The target is the resolvase HTH domain-containing protein from Caligus rogercresseyi.

Target sequence: MSSERDRRLQVRALLDSGQTPTEIACQLGISRKTVYNVKAGGVERKVGSGGKRTLDEEEVIRAIEEDPLKSLRSHARDMGIPKSTLVDNVKKIGGRS

Starting nanobody, numbered sequentially along the chain: QVQLVESGGGLVQAGDSLTLSCAASGRTSSTSSMGWFRQHPGKEREFVASIILIIDETYYADSVKGRFTISRDDVKNMVYLQMNSLKPEDTAVYYCAASRSLRRPRSAENYDYWGQGTQVTVSS

The two are predicted to dock like this:
């Protein structure tokens, strides 16, 4: 529908302005899933999400830095890993000198 | 853009306690970590304490471990440094800093935003 296209363009504009998916969802009164769907559609759709429980360190860093307000539980759920595994990865990244 | 304002510095005696506060404003939603650094007269800025916000994981310089505690109040967008058992060698200008990065929270180079600093002076 055209209103869905208009919503997608609004989300795209806010993403381009540097707002996070959580902020955009709150501002527009839509789900974070909707914002992430628009974000994914605007970048190359990679097959790199095929490994459910195996994430490299860069994916963890990027995901958290792109949406810092999103809860730890929500990040872990969306990455498909246990919360404790996510915590361990973040501690490893932050613990480096 | 994030603005940071420190407060709570002053002149105290050795053994005293002091709490520094850092008020964050602006686009704080993009911040992944925050920290405190200090600068002694004539020296480079050195790490004091930091926190990775999403997991509340804290880091401390060896010289302050056990005496200083970093904490935060994300409702108020505040970060605190509780300083106990202060020593003359803790005399410095203390800076609050914020980073968009999770990496190397002890390294000043990874901090994007800095406050103006607050003086802490500890006399014998």
């Amino acid at each position: 529908m055209s209103s869905e296209r208009d919503r997608r363009l609004q989300v795209r504009a806010l993403l381009d302005s540097g707002q996070t998916p959580t902020e955009i969802a709150c501002q527009l009164g839509i789900s974070r899933k909707t914002v992430y769907n628009v974000k994914a559609g605007g970048v190359e759709r990679k097959v790199g999400s095929g490994g459910k429980r195996t994430l490299d360190e860069e994916e963890v860093i990027r995901a958290i830095e792109e949406d810092p307000l999103k809860s730890l539980r929500s990040h872990a759920r969306d990455m498909g890993i246990p919360k404790s595994t996510l915590v361990d990865n973040v501690k490893k990244i932050g613990g480096r000198s | 853009q994030v603005q940071l304002v420190e407060s709570g510095g002053g002149l105290v005696q050795a053994g005293d306690s002091l709490t520094l506060s850092c008020a964050a404003s602006g686009r704080t939603s993009s911040t992944s970590s925050m920290g405190w650094f200090r600068q002694h007269p004539g020296k480079e800025r050195e790490f004091v304490a930091s926190i990775i916000l999403i997991i509340d994981e804290t880091y401390y310089a060896d010289s302050v471990k056990g005496r200083f505690t970093i904490s935060r109040d994300d409702v108020k967008n505040m970060v605190y440094l509780q300083m106990n058992s202060l020593k003359p060698e803790d005399t410095a200008v203390y800076y609050c800093a914020a980073s968009r990065s999770l990496r190397r929270p002890r390294s000043a180079e990874n901090y994007d935003y800095w406050g103006q600093g607050t003086q802490v002076t500890v006399s014998s």

The structures are computed, and every verdict on binding is a prediction drawn from a modelled interface, not a measurement.

The first design mutates the binder's leucine 102 to glutamine, which is predicted to be strongly deleterious. In the parent (the best design so far), this CDR3 leucine rests against the target's Ile64 and Glu65, and its backbone hydrogen-bonds to Glu65. With glutamine, no reliable pose emerges, perhaps because a polar amide suits the greasy Ile64 poorly.

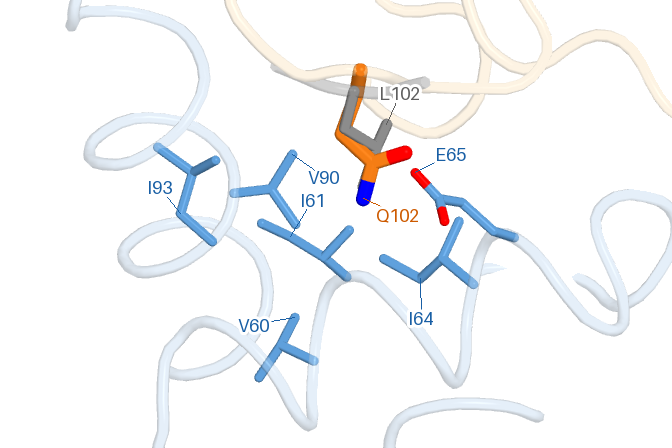
Leucine 102 to glutamine near target Ile61, Ile64, Glu65 and Val90, with the old side chain gray, the new one orange and target residues blue. Only one of the repeated predictions is pictured each time, with dashes for its possible hydrogen bonds; only those that persist from model to model count as bonds in the text.

Next door, arginine 103 goes to glycine, and the modelled interaction gets weaker. The arginine forms a salt bridge with target Glu58, whereas glycine only grazes Glu65 and Ile93. The binder's Arg106 also loses its hydrogen bond to the target's Gly95 backbone.

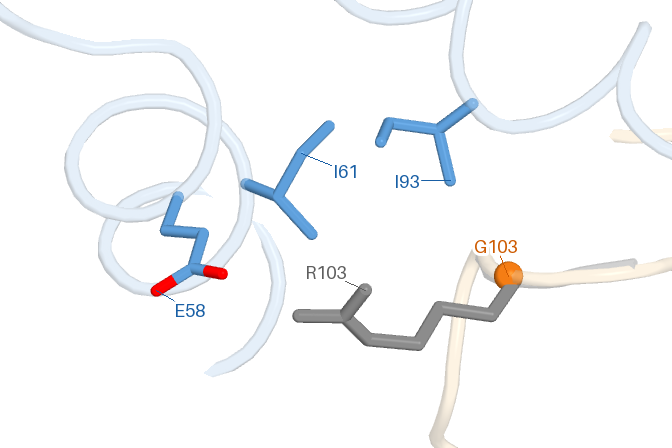
Arginine 103 to glycine, with target Glu58, Ile61 and Ile93.

Mutating arginine 103 to tryptophan is predicted to be highly deleterious. The complex can no longer be modelled with confidence. A rigid, uncharged ring cannot replace the salt bridge to target Glu58, and may also be hard to accommodate.

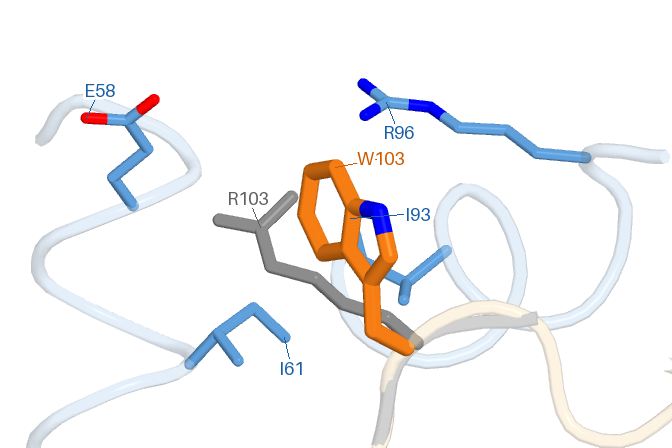
Arginine 103 to tryptophan, with target Glu58, Ile61, Ile93 and Arg96.

In CDR2, isoleucine 55 to valine weakens the modelled interaction. Isoleucine lies against the target's Leu72, Val87, Val90 and Lys91. Valine, a carbon smaller, keeps the hydrophobic partners but falls short of Lys91, suggesting that the extra reach matters.

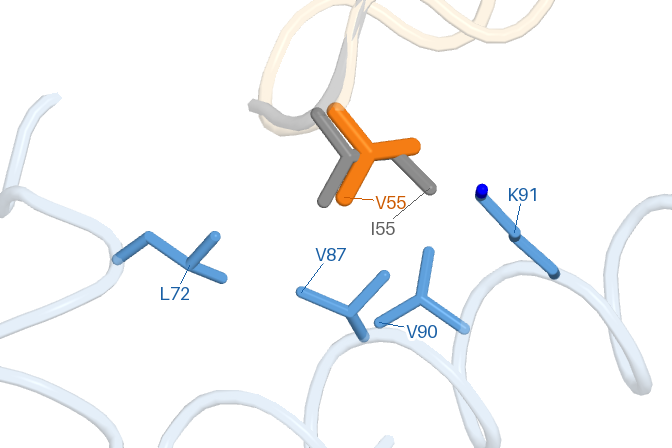
Isoleucine 55 to valine, with target Leu72, Val87, Val90 and Lys91.

Changing glutamate 57 to isoleucine is predicted to be deleterious. This CDR2 residue still touches target Lys91 but gives up its salt bridge to it. Elsewhere the binder gains some contacts, while its Ile52 leaves target Val90 and its Tyr59 leaves Gly95.

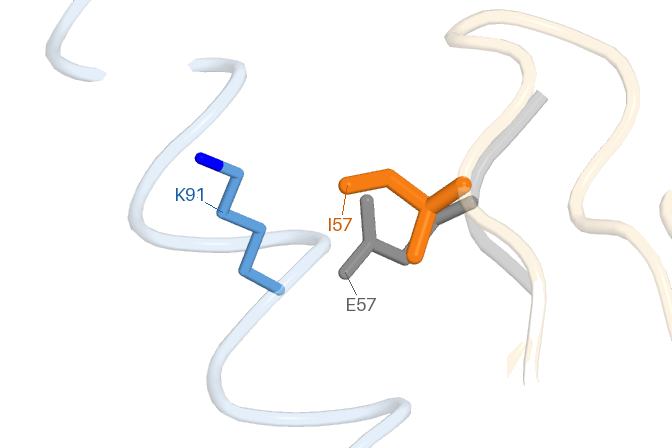
Glutamate 57 to isoleucine, beside target Lys91.

The mutation of glutamate 57 to leucine is predicted to be neutral, and the parent stays. Leucine also touches target Lys91 without a salt bridge, so lost charge alone cannot explain isoleucine's result. Shape may count, since leucine branches farther from the backbone, and here the binder's Tyr59 stays against target Gly95.

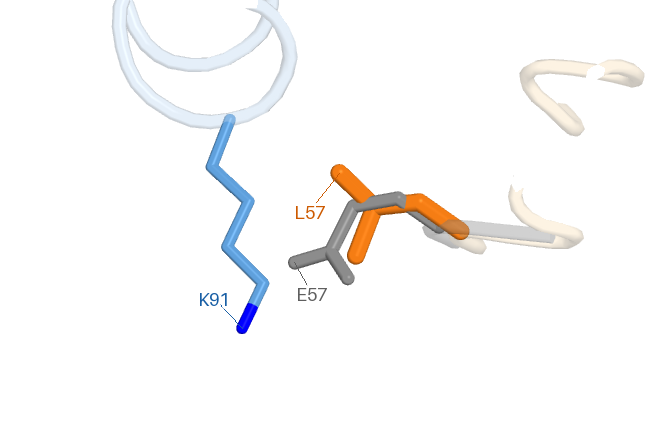
Glutamate 57 to leucine, beside target Lys91.

With tyrosine 59 to asparagine, the modelled interaction gets weaker. The CDR2 tyrosine covers target Gly94 and Gly95, whose lack of side chains lets a ring lie close to the backbone. The shorter asparagine merely brushes Gly94, and the binder's Arg106 loses its hydrogen bond to Gly95.

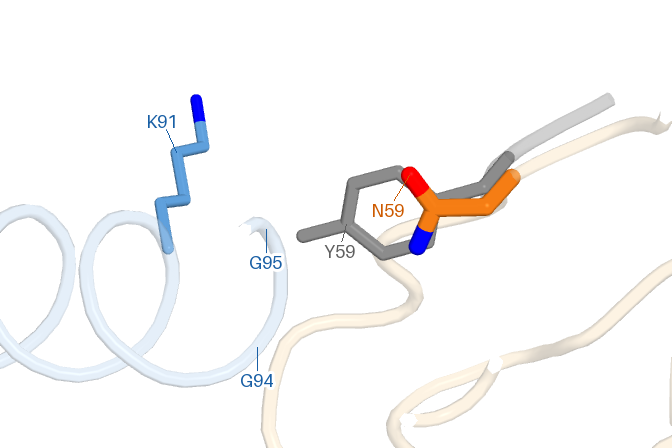
Tyrosine 59 to asparagine, with target Lys91, Gly94 and Gly95.

The next design combines isoleucine 52 to leucine with serine 101 to threonine, a pair predicted to be beneficial. In CDR2, Leu52 touches target Val90 more lightly than isoleucine does. In CDR3, Thr101 preserves serine's hydrogen bond to target Glu65, and neighbouring Leu102 gains contact with target Ile61 and Val90. That packing may help, but neither mutation can be credited alone. Both carry forward into the new parent.

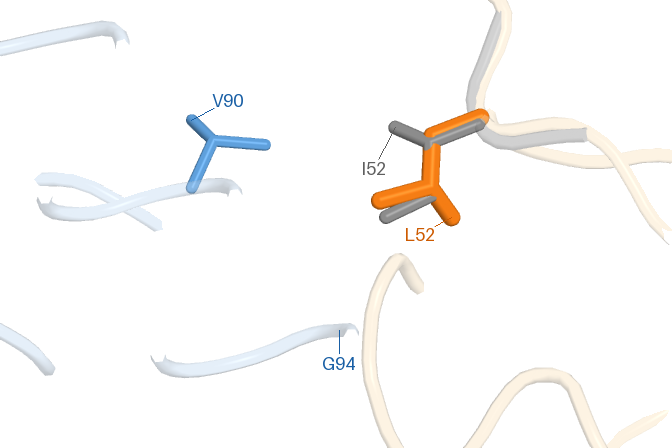
Isoleucine 52 to leucine, with target Val90 and Gly94.

Serine 29 to tryptophan, together with tyrosine 59 to histidine, makes the modelled interaction weaker. In CDR1, Ser29 hydrogen-bonds to target Glu23 and touches Leu69, while tryptophan keeps only Leu69. His59 skims the target glycines that tyrosine covers. The binder's Arg27 also slips off target Gln19, and its Arg106 off Gly95. Either mutation could be responsible.

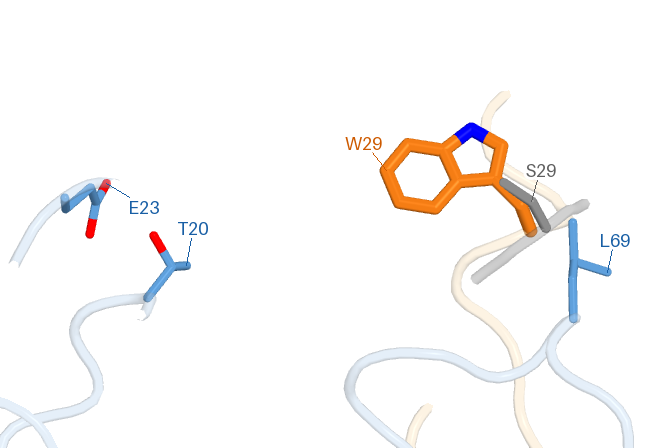
Serine 29 to tryptophan, with target Thr20, Glu23 and Leu69.

Also in CDR1, threonine 31 to leucine is predicted to be deleterious. Old and new side chains alike make only glancing contact with target Pro68, so the contacts do not explain the result.

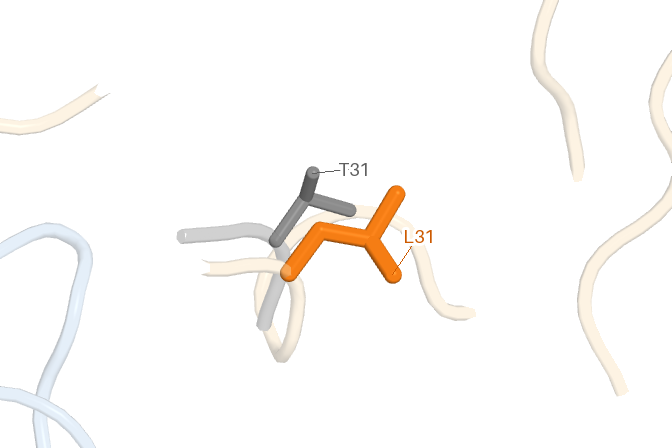
Threonine 31 to leucine, with no target residue close enough to draw.

When arginine 103 goes to valine, the modelled interaction gets much weaker. In the current parent, arginine pairs with target Glu58 and leans on Ile93, despite the like charge of target Arg96 nearby. Valine yields no dependable pose. Taken with glycine and tryptophan, this suggests that the site favors a long, positively charged side chain.

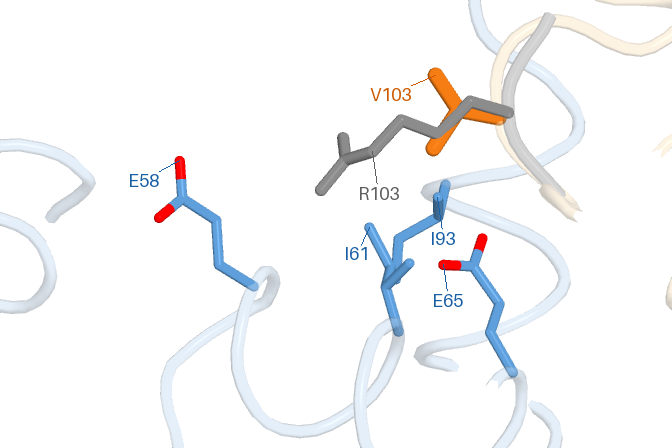
Arginine 103 to valine, with target Glu58, Ile61, Glu65 and Ile93.

Mutating serine 29 to glycine strengthens the modelled interaction. Serine's packing against target Glu23 and Leu69 goes, but glycine hydrogen-bonds to Glu23 through its backbone. Its flexibility may help the loop settle, though the gain is hard to read from the contacts, as the binder's Leu102 also loses packing against target Ile61 and Glu65. This design becomes the parent.

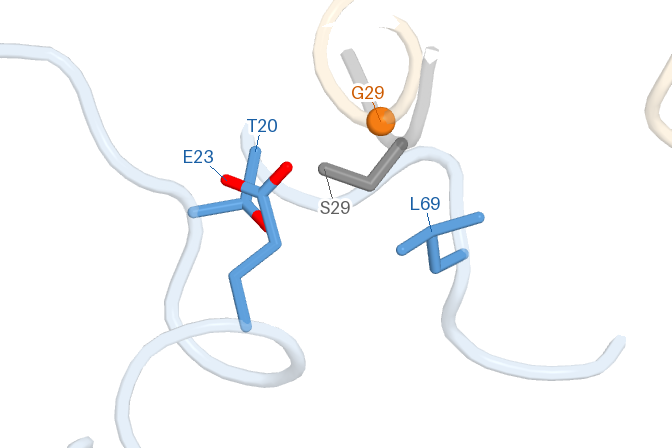
Serine 29 to glycine, with target Thr20, Glu23 and Leu69.

Threonine 31 to isoleucine is predicted to be beneficial, and it too carries forward. Like threonine, isoleucine hardly touches target Pro68, but the binder's Leu102 regains its packing against target Ile61 and Glu65. The effect may be indirect: isoleucine keeps threonine's branching next to the backbone, which could help shape the loop. Leucine lacks that feature, although it was tried on a different parent.

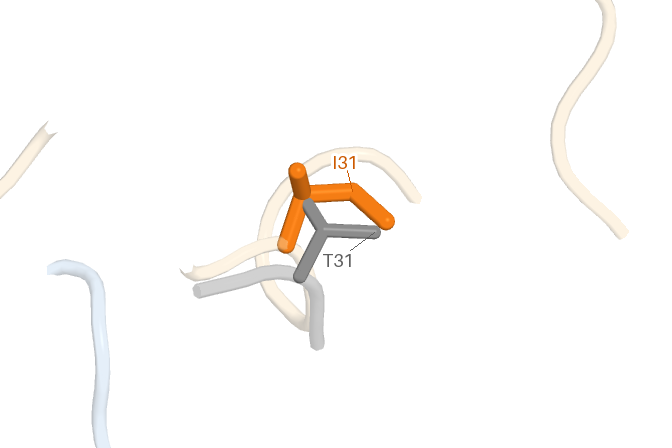
Threonine 31 to isoleucine, with no target residue close enough to draw.

Pairing arginine 27 to glycine with glycine 29 to arginine weakens the modelled interaction. In CDR1, Arg27 forms a salt bridge with target Glu23, rests on Gln19 and hydrogen-bonds to the Gly18 backbone, whereas Gly27 makes no lasting contact. Position 29, only lightly engaged in this parent, now lies against target Leu69 without taking over the salt bridge. The charge seems better placed at 27, though the design does not separate the mutations.

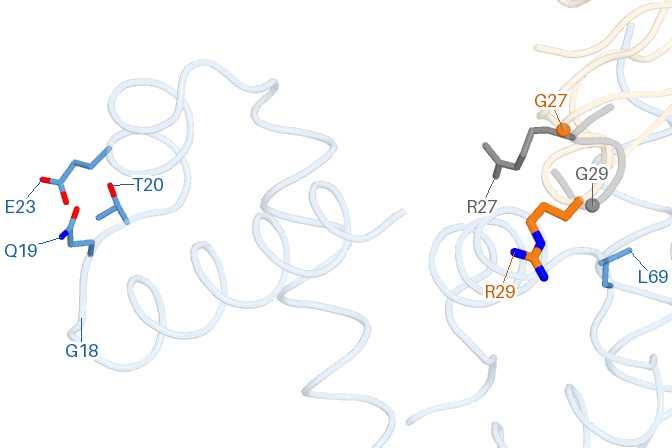
Arginine 27 to glycine and glycine 29 to arginine, with target Gly18, Gln19, Thr20, Glu23 and Leu69.

Threonine 101 to asparagine is predicted to be strongly deleterious. Asparagine touches target Glu65 but lacks the hydrogen bond that serine and threonine make. The binder's Arg103 gains a salt bridge to Glu65, while its Arg27 loses hold of target Gly18, Gln19 and Glu23. A short hydroxyl side chain may help keep the whole binder in register.

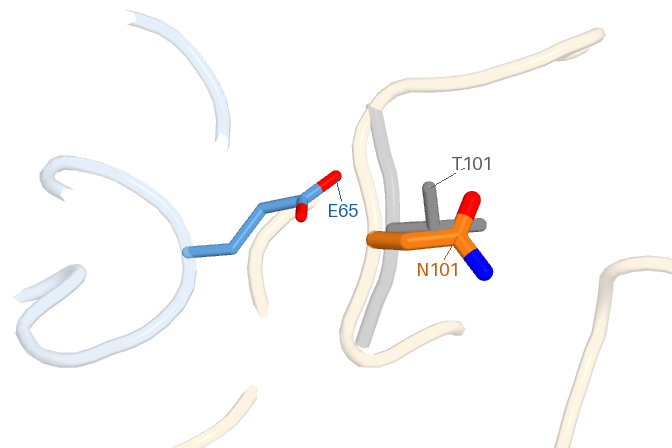
Threonine 101 to asparagine beside target Glu65, with the old binder laid onto the new pose.

With leucine 102 to glutamate, the modelled interaction gets far weaker. Leucine now nestles among target Ile61, Ile64, Glu65 and Val90, and the variant has no trustworthy pose. Glutamate would bring a negative charge into a largely hydrophobic patch beside another glutamate. Since neutral glutamine fares similarly, lost hydrophobic packing is the likely common cause.

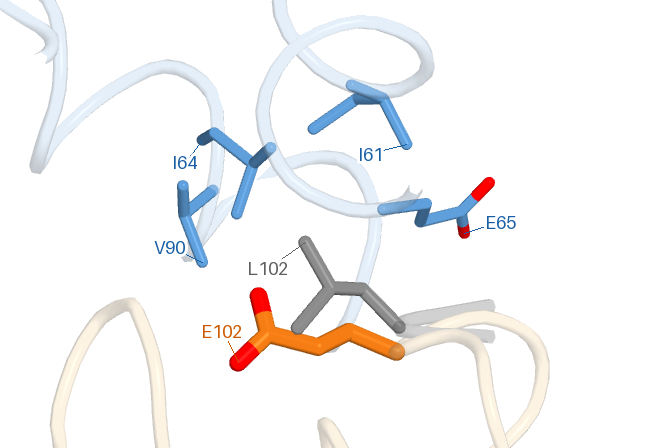
Leucine 102 to glutamate, laid onto the earlier design's pose, with target Ile61, Ile64, Glu65 and Val90.

The best design overall carries serine 29 to glycine, threonine 31 to isoleucine, isoleucine 52 to leucine and serine 101 to threonine. Its interface is modelled with confidence, and its predicted interaction is much stronger than the starting nanobody's.

Final sequence: QVQLVESGGGLVQAGDSLTLSCAASGRTGSISSMGWFRQHPGKEREFVASILLIIDETYYADSVKGRFTISRDDVKNMVYLQMNSLKPEDTAVYYCAASRTLRRPRSAENYDYWGQGTQVTVSS

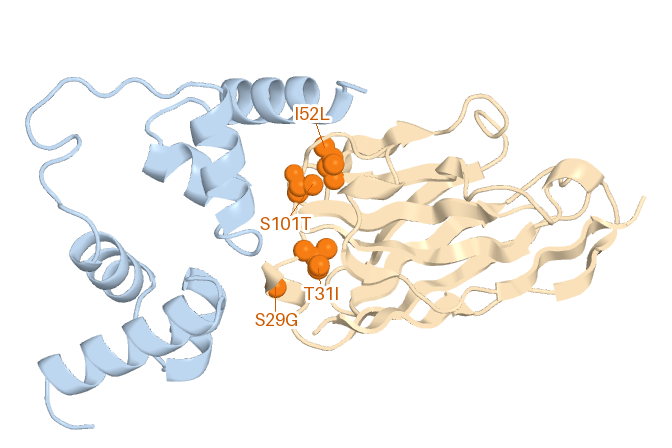
The whole final complex, with the target pale blue, the binder pale orange and side chains that differ from the start as orange spheres.

Against this target, the predictions favor a CDR3 with a small hydroxyl side chain at 101 for target Glu65, leucine at 102 for the patch of Ile61, Ile64 and Val90, and arginine at 103 for Glu58. In CDR2, they favor isoleucine over valine at 55, against target Leu72, Val87, Val90 and Lys91, and tyrosine at 59 over target Gly94. Position 57, beside target Lys91, accepts glutamate or leucine but does less well with isoleucine. In CDR1, the favored combination is Arg27 paired with target Glu23, glycine at 29 and isoleucine rather than leucine at 31. Above all, the predictions argue against polar side chains at 102, asparagine at 101 and uncharged replacements for Arg103.